# Designing a nanobody against a Clostridium DUF6877 family protein

The target was a DUF6877 family protein from Clostridium, possibly a single domain of it.

Target sequence: MNKQEKIIQIENIDDLINYSDRVPTVILQDVEKRIGDYLAMGGSYNDPYLKQQFRFINNYFKRYGITEK

Starting nanobody, numbered sequentially along the chain: EVQLVESGGGLVQAGGSLRLSCVASGIDISLYAMAWYRQPPGNERDWVATIFLSSIDYADSVKGRFTVSRDNAKNTLYLQMNSLEPEDTATYYCWDYKNQIWGQGTLVTVSS

Predicted complex (target, then binder):
């Protein structure tokens, strides 16, 4: 696991953008829509809800061993 | 400091088109959710559209007629308004969800 490459983890919006090409389109679109809807309804960028959405992507990365390269 | 400056408003006949711009400084609009709102004369401010990353949502009253886009190199948000109706007359504002900042607005008047 820790041989200079680590499983990708999305921790913030910058990470989401930087690694978006490593996320299946259907997963990425769903997460972005959920976060966008949440913010439009008055949610905050610092709320746990965003981390919950990132977890869906991170579970995919862990399941399939997707690393930073 | 964060600033939002709307422009492109004006007088247009019903059925016409207009493109509004919102130039942002102090915030990277490629990362953060932005919105367009409008305030008809004598009325409350109404939500028009929200853009976050690749997700864009529109109010039912403008779907199919209005399009949001952005130019990340210019840090500018756009609102393309087609098939304008007198009911679209309002001051249009852009909104920054992260810092909760409004622009000063740009007036759109649609004549019948």
């Amino acid at each position: 696991m820790n041989k200079q490459e680590k499983i990708i983890q999305i921790e913030n919006i910058d990470d989401l953008i930087n690694y978006s090409d490593r996320v299946p389109t259907v997963i990425l679109q769903d997460v972005e829509k959920r976060i966008g809807d949440y913010l439009a309804m008055g949610g905050s960028y610092n709320d746990p809800y965003l981390k919950q959405q990132f977890r869906f992507i991170n579970n995919y990365f862990k399941r399939y061993g997707i690393t930073e390269k | 400091e964060v600033q939002l400056v709307e422009s492109g408003g004006g007088l247009v006949q019903a059925g016409g088109s207009l493109r509004l711009s919102c130039v942002a400084s102090g915030i990277d609009i490629s990362l953060y959710a932005m919105a367009w709102y409008r305030q008809p004369p004598g009325n409350e401010r109404d939500w028009v559209a929200t853009i976050f990353l690749s997700s864009i949502d529109y109010a039912d009253s403008v779907k199919g007629r209005f399009t949001v886009s952005r130019d990340n190199a210019k840090n500018t948000l756009y609102l393309q308004m087609n098939s304008l109706e007198p009911e679209d007359t309002a001051t249009y504002y852009c909104w920054d969800y992260k810092n909760q900042i409004w622009g000063q607005g740009t007036l759109v008047t649609v004549s019948s």

All structures and outcomes were computed, with no laboratory measurement behind them.

## Across the three binding loops

Round 1, L31I+F52M+Y97L, was predicted to impair binding relative to the starting parent. In that nanobody, Leu31 in CDR1 lay against target Asp14 and Ile17, Phe52 in CDR2 against Ile13, Ile35, Gly36 and Leu39, and Tyr97 in CDR3 against Leu39 and Ala40. The variant had no reliable placement. Losing two aromatic rings may have mattered, but no change was isolated.

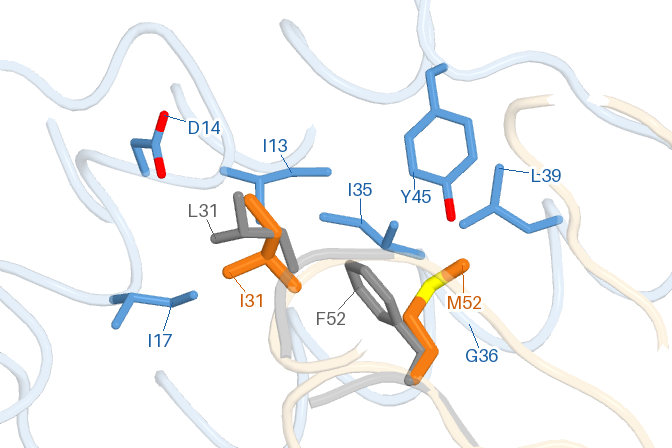
F52M and L31I overlaid on the parent's pose near target Ile13, Ile17 and Leu39, with old side chains gray, new ones orange and target residues blue. In every panel, a dashed line is a polar contact in that particular model; the text follows the consensus of the predictions, so the two can differ.

In round 2, S30R+Y32D+L53R was predicted to improve binding greatly, giving a new parent. Binder Leu53 had touched target Ile13, Leu16, Ile17 and Glu32. Arg53 kept the last two and formed a salt bridge with Glu32, a plausible source of the gain. In CDR1, Arg30 made no lasting contact, and Asp32 only grazed target Tyr45, where Tyr32 had packed. Binder Phe52 exchanged Leu39 for Leu16 and Glu32, and framework Trp47 reached Ala40.

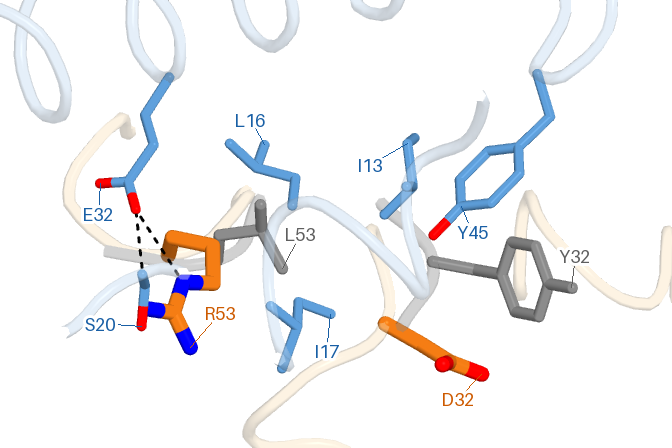
L53R and Y32D with target Ile17, Glu32 and Tyr45.

## CDR3 and the flank of CDR2

Round 3, D57E+Y97R+K98N, was predicted to destabilize the complex severely. In the parent, Tyr97 hydrogen-bonded to the backbone of target Leu39 and packed against Leu39 and Tyr45, while Lys98 formed a salt bridge with target Asp14. The changes removed that ring and that lysine while leaving a negative charge at binder position 57, near target Asp37. No dependable pose emerged.

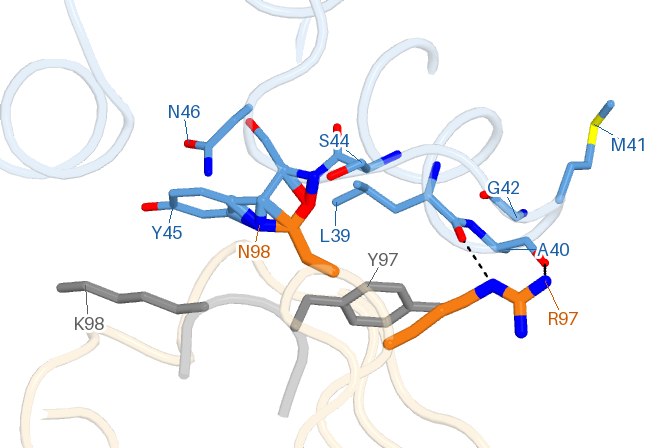
Y97R and K98N near target Leu39, Ala40 and Tyr45.

Binding was also predicted to be strongly impaired by S55Y+D57H+Y97M in round 4. Binder Tyr55 hydrogen-bonded to the backbone of target Gln29, and His57 replaced a like-charge pairing with a hydrogen bond to Asp37. However, Met97 kept only the tyrosine's packing, Ser54 lost a hydrogen bond to target Glu32, and Phe52 traded Leu16 for Leu39. The new bonds apparently did not compensate.

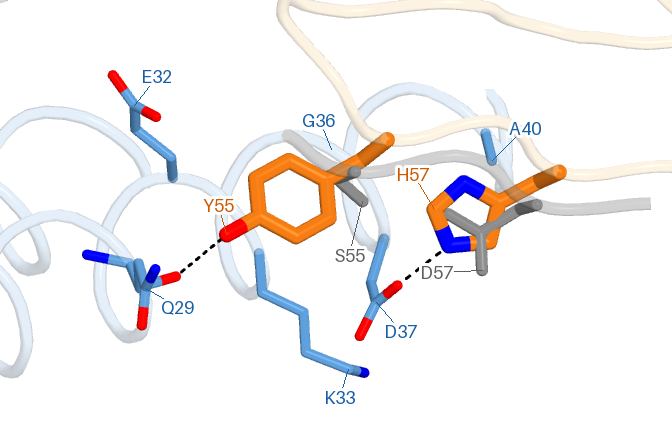
D57H and S55Y with target Gln29, Lys33 and Asp37.

Round 5 tested Y97D alone, which was predicted to impair binding severely. No reliable pose remained. A short, charged aspartate probably could neither cover target Leu39 and Tyr45 nor reach the backbone as tyrosine had.

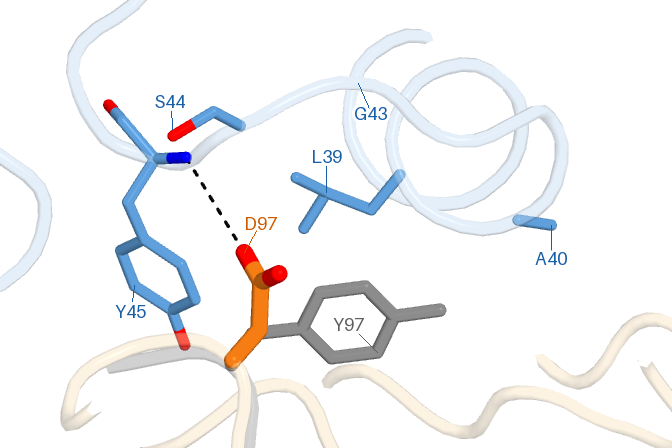
Y97D near target Leu39 and Tyr45.

For L31M+D57S+Y97D, in round 6, the prediction was again a greatly destabilized complex, with no settled pose. Ser57 removed the binder's charge near target Asp37, and Met31 replaced a leucine touching Ile17. Since Y97D had sufficed for a large loss, little could be learned about either.

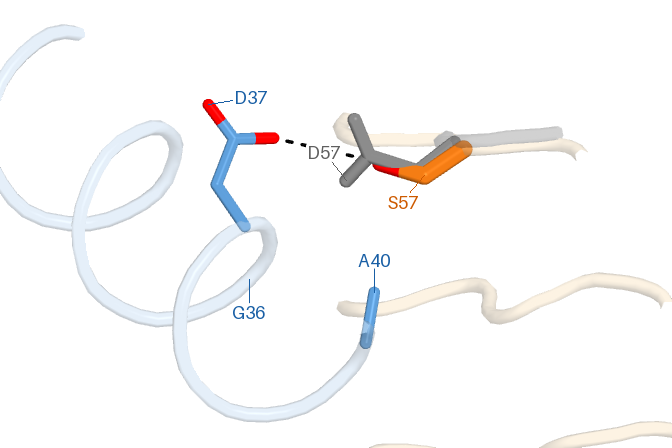
D57S near target Gly36, Asp37 and Ala40.

Round 7, D57Y+Y97N+K98L, was predicted to impair binding heavily and gave no trustworthy placement. Binder Asn97 lacked a ring for target Leu39 and Tyr45, and Leu98 could not pair with Asp14. These likely losses obscured any effect of the bulkier Tyr57.

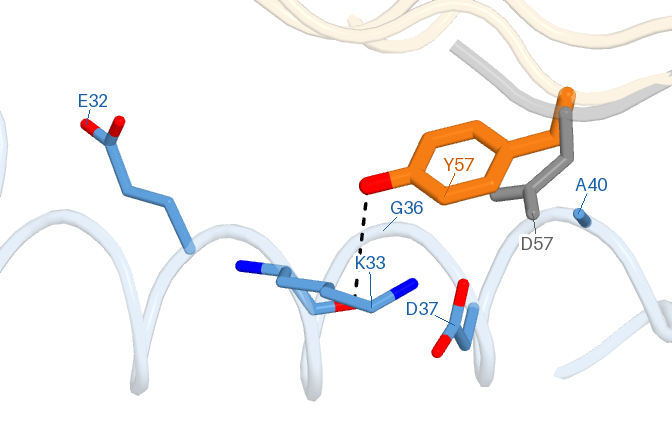
D57Y near target Lys33, Asp37 and Ala40.

## The CDR2 loop and its neighbours

A large destabilization was predicted for A33I+F52R+D57K in round 8, again without a dependable pose. Binder Lys57 might have complemented target Asp37, but Arg52 put a charge where phenylalanine had met nonpolar Ile13, Leu16 and Ile35. Ile33 also added bulk where alanine had just brushed target Leu39 and Tyr45.

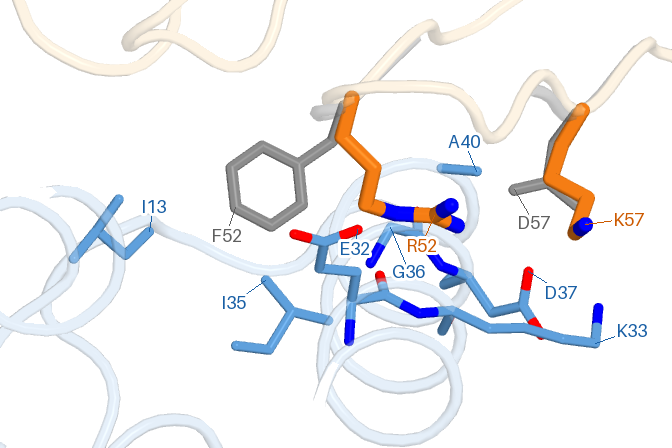
F52R and D57K overlaid on the parent's pose near target Ile13, Ile35 and Asp37.

Round 9, I29V+S54R+D57T, was predicted to improve binding, and the variant became the parent. Binder Arg54 replaced serine's hydrogen bonds to target Glu32 with a salt bridge and also touched Gln29. Thr57 hydrogen-bonded to target Asp37, relieving the like-charge pairing while staying against Ala40. Binder position 29 had no persistent contact before or after. Both CDR2 changes suited this acidic surface, although their contributions were not separated.

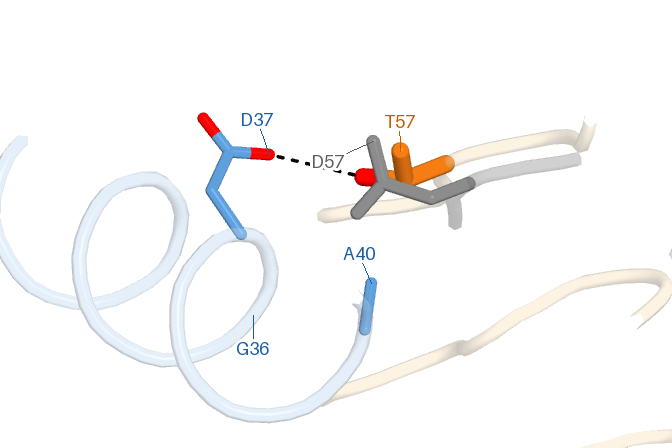
D57T with target Gly36, Asp37 and Ala40.

In round 10, T50F+F52M+Y97A was predicted to impair binding greatly. The nanobody adopted a different pose. Phe50 met target Glu32 and Gly36 instead of threonine's partner Ala40, while Met52 lost Ile13 and Ile35 and reached Ser20. Ala97 bonded to Tyr45 through its backbone but lacked tyrosine's packing.

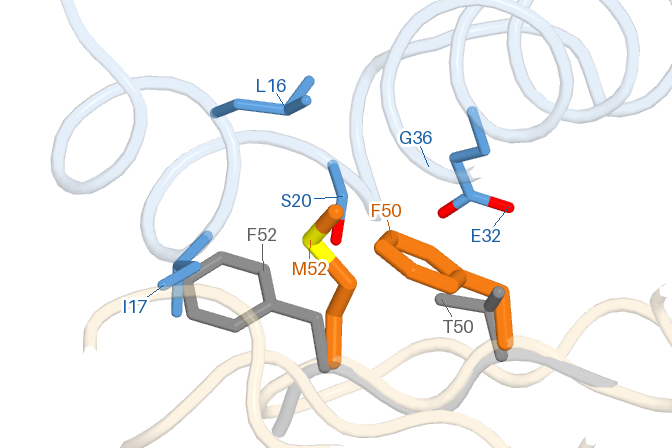
F52M and T50F near target Leu16, Ser20 and Glu32, with the parent overlaid on the new pose.

F52L alone, in round 11, was predicted to destabilize the complex sharply. Leucine lost target Ile13 and Ile35, and the pose shifted, breaking the hydrogen bond from binder Arg53 to Ser20 and the salt bridge from Arg54 to Glu32. Being hydrophobic was evidently insufficient: the broad ring seemed to position the whole loop.

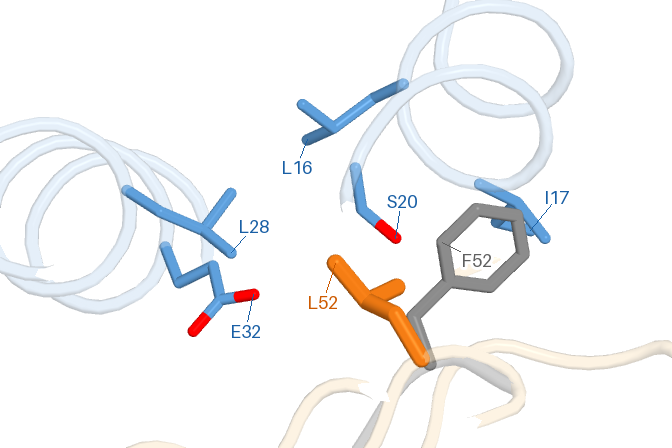
F52L near target Leu16, Ile17 and Glu32, with the parent overlaid on the new pose.

## Packing and polar contacts around the interface

Round 12, Y97F, was predicted to impair binding. The binder's ring still lay against target Leu39 and Tyr45, but without the hydroxyl it lost its hydrogen bond to the Leu39 backbone. The more severe loss with aspartate suggested that both ring and hydroxyl contributed.

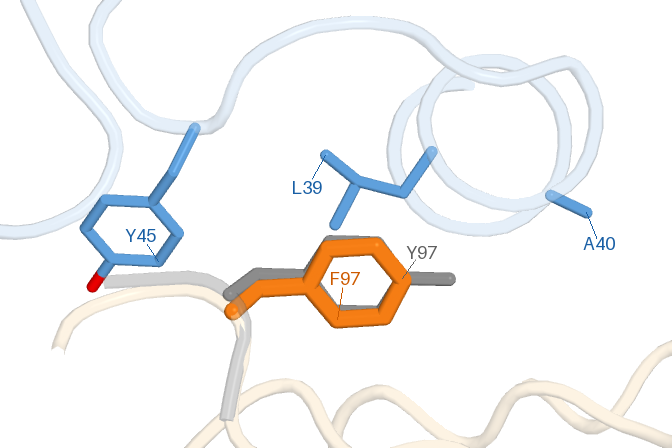
Y97F with target Leu39, Ala40 and Tyr45.

With L31F+T50M+T57V in round 13, binding was predicted to be greatly impaired. Binder Phe31 still touched target Ile17, and Met50 added Gly36 and Leu39 to its contact with Ala40. Val57, shaped like threonine but lacking its hydroxyl, lost the hydrogen bond to Asp37. The contacts alone did not explain so large a loss.

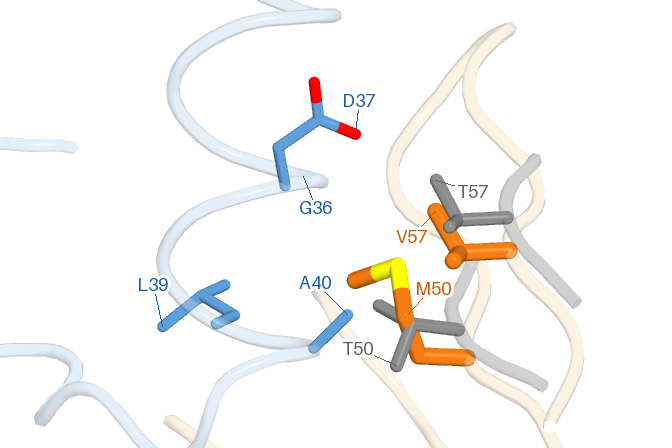
T50M and T57V with target Asp37, Leu39 and Ala40.

Round 14, L31I+R54Y+S55Y, left predicted binding essentially unchanged, and the parent was retained. Binder Ile31 kept target Ile17, but Tyr54 gave up the salt bridge to Glu32. Tyr55 lay along Glu32, Lys33, Gly36 and Asp37, which serine had at most grazed, and hydrogen-bonded to Asp37 while binder Thr57 lost its contacts. Gains and losses may have cancelled.

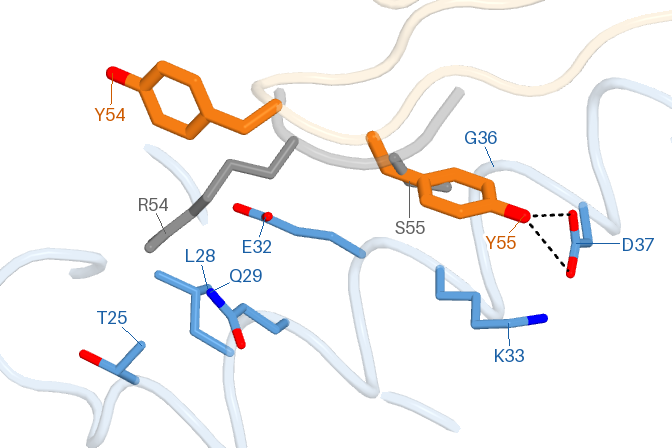
S55Y and R54Y with target Glu32, Lys33 and Asp37.

D32N, in round 15, made no appreciable difference to predicted binding and was not carried forward. Neither side chain at this CDR1 position held a lasting target contact, so the charge appeared unimportant.

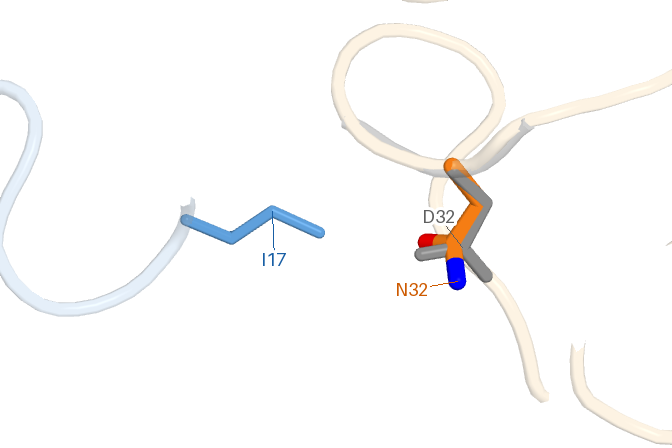
D32N near target Ile17.

In round 16, K98H was predicted to destabilize the complex. Binder His98 stayed against target Tyr45 but lost Asp14. Shorter than lysine and mostly uncharged, histidine was probably unable to sustain the salt bridge.

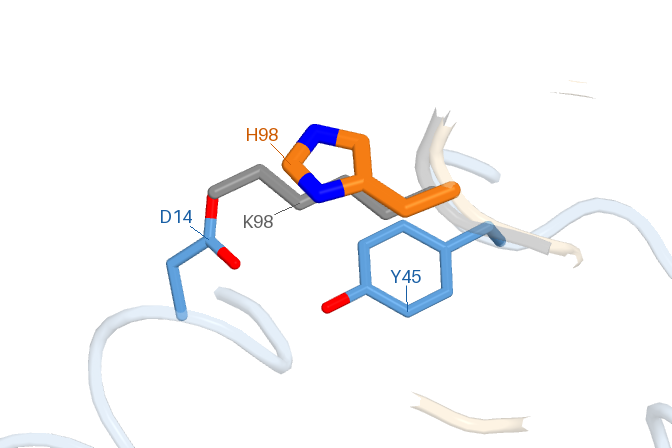
K98H with target Asp14 and Tyr45.

Round 17, R53A, was predicted to impair binding severely. Alanine still touched target Glu32 but lost arginine's salt bridge to it and the hydrogen bond to Ser20. A new backbone hydrogen bond from binder Ala33 to target Tyr45 did not compensate. This supported a major role for Arg53, which had arrived with two other changes.

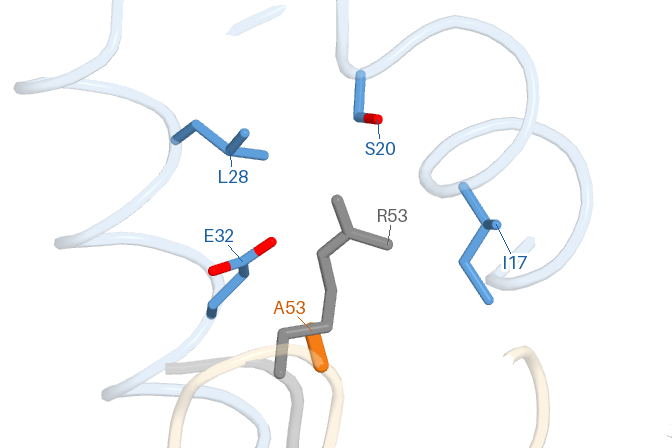
R53A with target Ser20 and Glu32.

The complex was predicted to be strongly destabilized by F52N+S55R+Y97F in round 18. The nanobody took another pose, with Arg55 hydrogen-bonded to target Thr25 and the Val23 backbone. Asn52 contacted only Glu32, and Phe97 left Leu39 and Tyr45. Losing the nonpolar anchor at binder position 52 may have allowed the move.

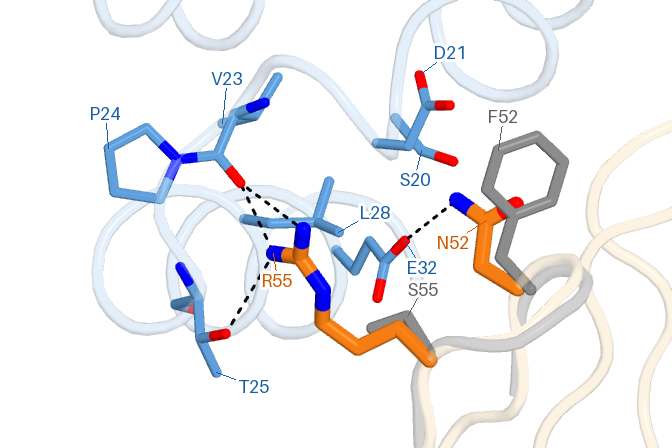
F52N and S55R near target Val23, Thr25 and Glu32, with the parent overlaid on the new pose.

Round 19, D32P, was predicted to improve binding and was kept. Where aspartate had made no lasting contact, binder Pro32 packed against target Ile17 and Tyr45. Binder Phe52 regained Leu39, although Leu31 left Ile17 and Arg54 left Gln29. Proline's compact nonpolar ring probably suited this surface better than aspartate or asparagine, and may also have stiffened CDR1.

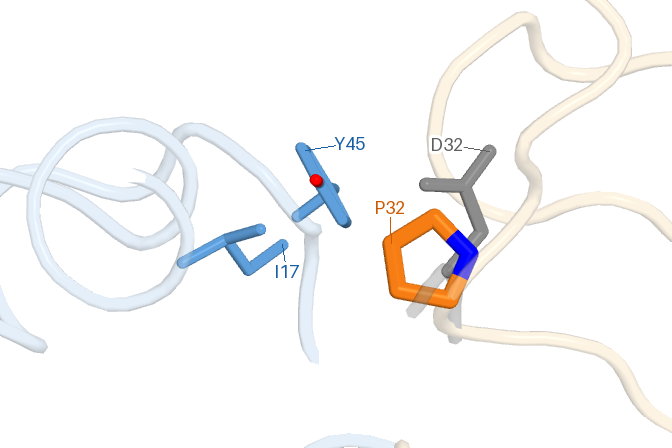
D32P with target Ile17 and Tyr45.

## The assembled interface

The round 19 variant was the best overall. It carried I29V+S30R+Y32P+L53R+S54R+D57T and was predicted to bind far better than the starting nanobody, with a confidently modelled interface.

Final sequence: EVQLVESGGGLVQAGGSLRLSCVASGIDVRLPAMAWYRQPPGNERDWVATIFRRSITYADSVKGRFTVSRDNAKNTLYLQMNSLEPEDTATYYCWDYKNQIWGQGTLVTVSS

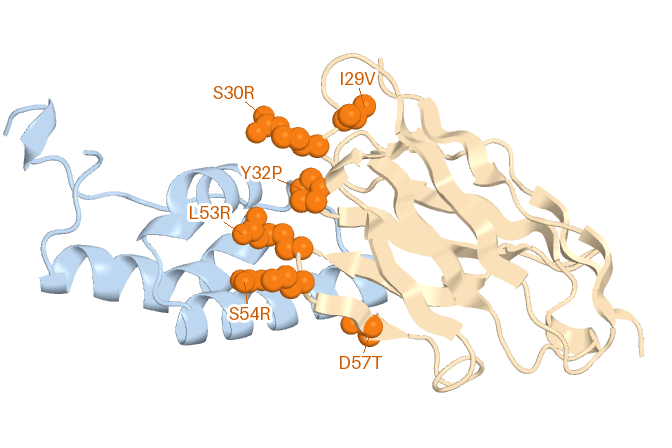
The final complex, with the target pale blue, the binder pale orange and side chains that differ from the start as orange spheres.

The predictions favored two aromatic anchors on the binder: Phe52 against target Ile13, Leu16, Ile35 and Leu39, and Tyr97 against Leu39 and Tyr45, with its hydroxyl bonded to the backbone. A compact nonpolar residue, Pro32, added packing on target Ile17 and Tyr45.

Around these, the predictions favored long, positive side chains facing the target's acids, chiefly Arg53 for Glu32 and Lys98 for Asp14. Binder Arg54 and a small hydrogen-bonding Thr57 suited Glu32 and Asp37, though both their bonds could be traded away in a variant carrying Tyr55.

The changes to avoid were replacing either aromatic anchor, even conservatively, shortening Arg53 or Lys98, and probably placing a negative charge beside target Asp37. Extra contacts elsewhere did not restore predicted binding once an anchor was lost.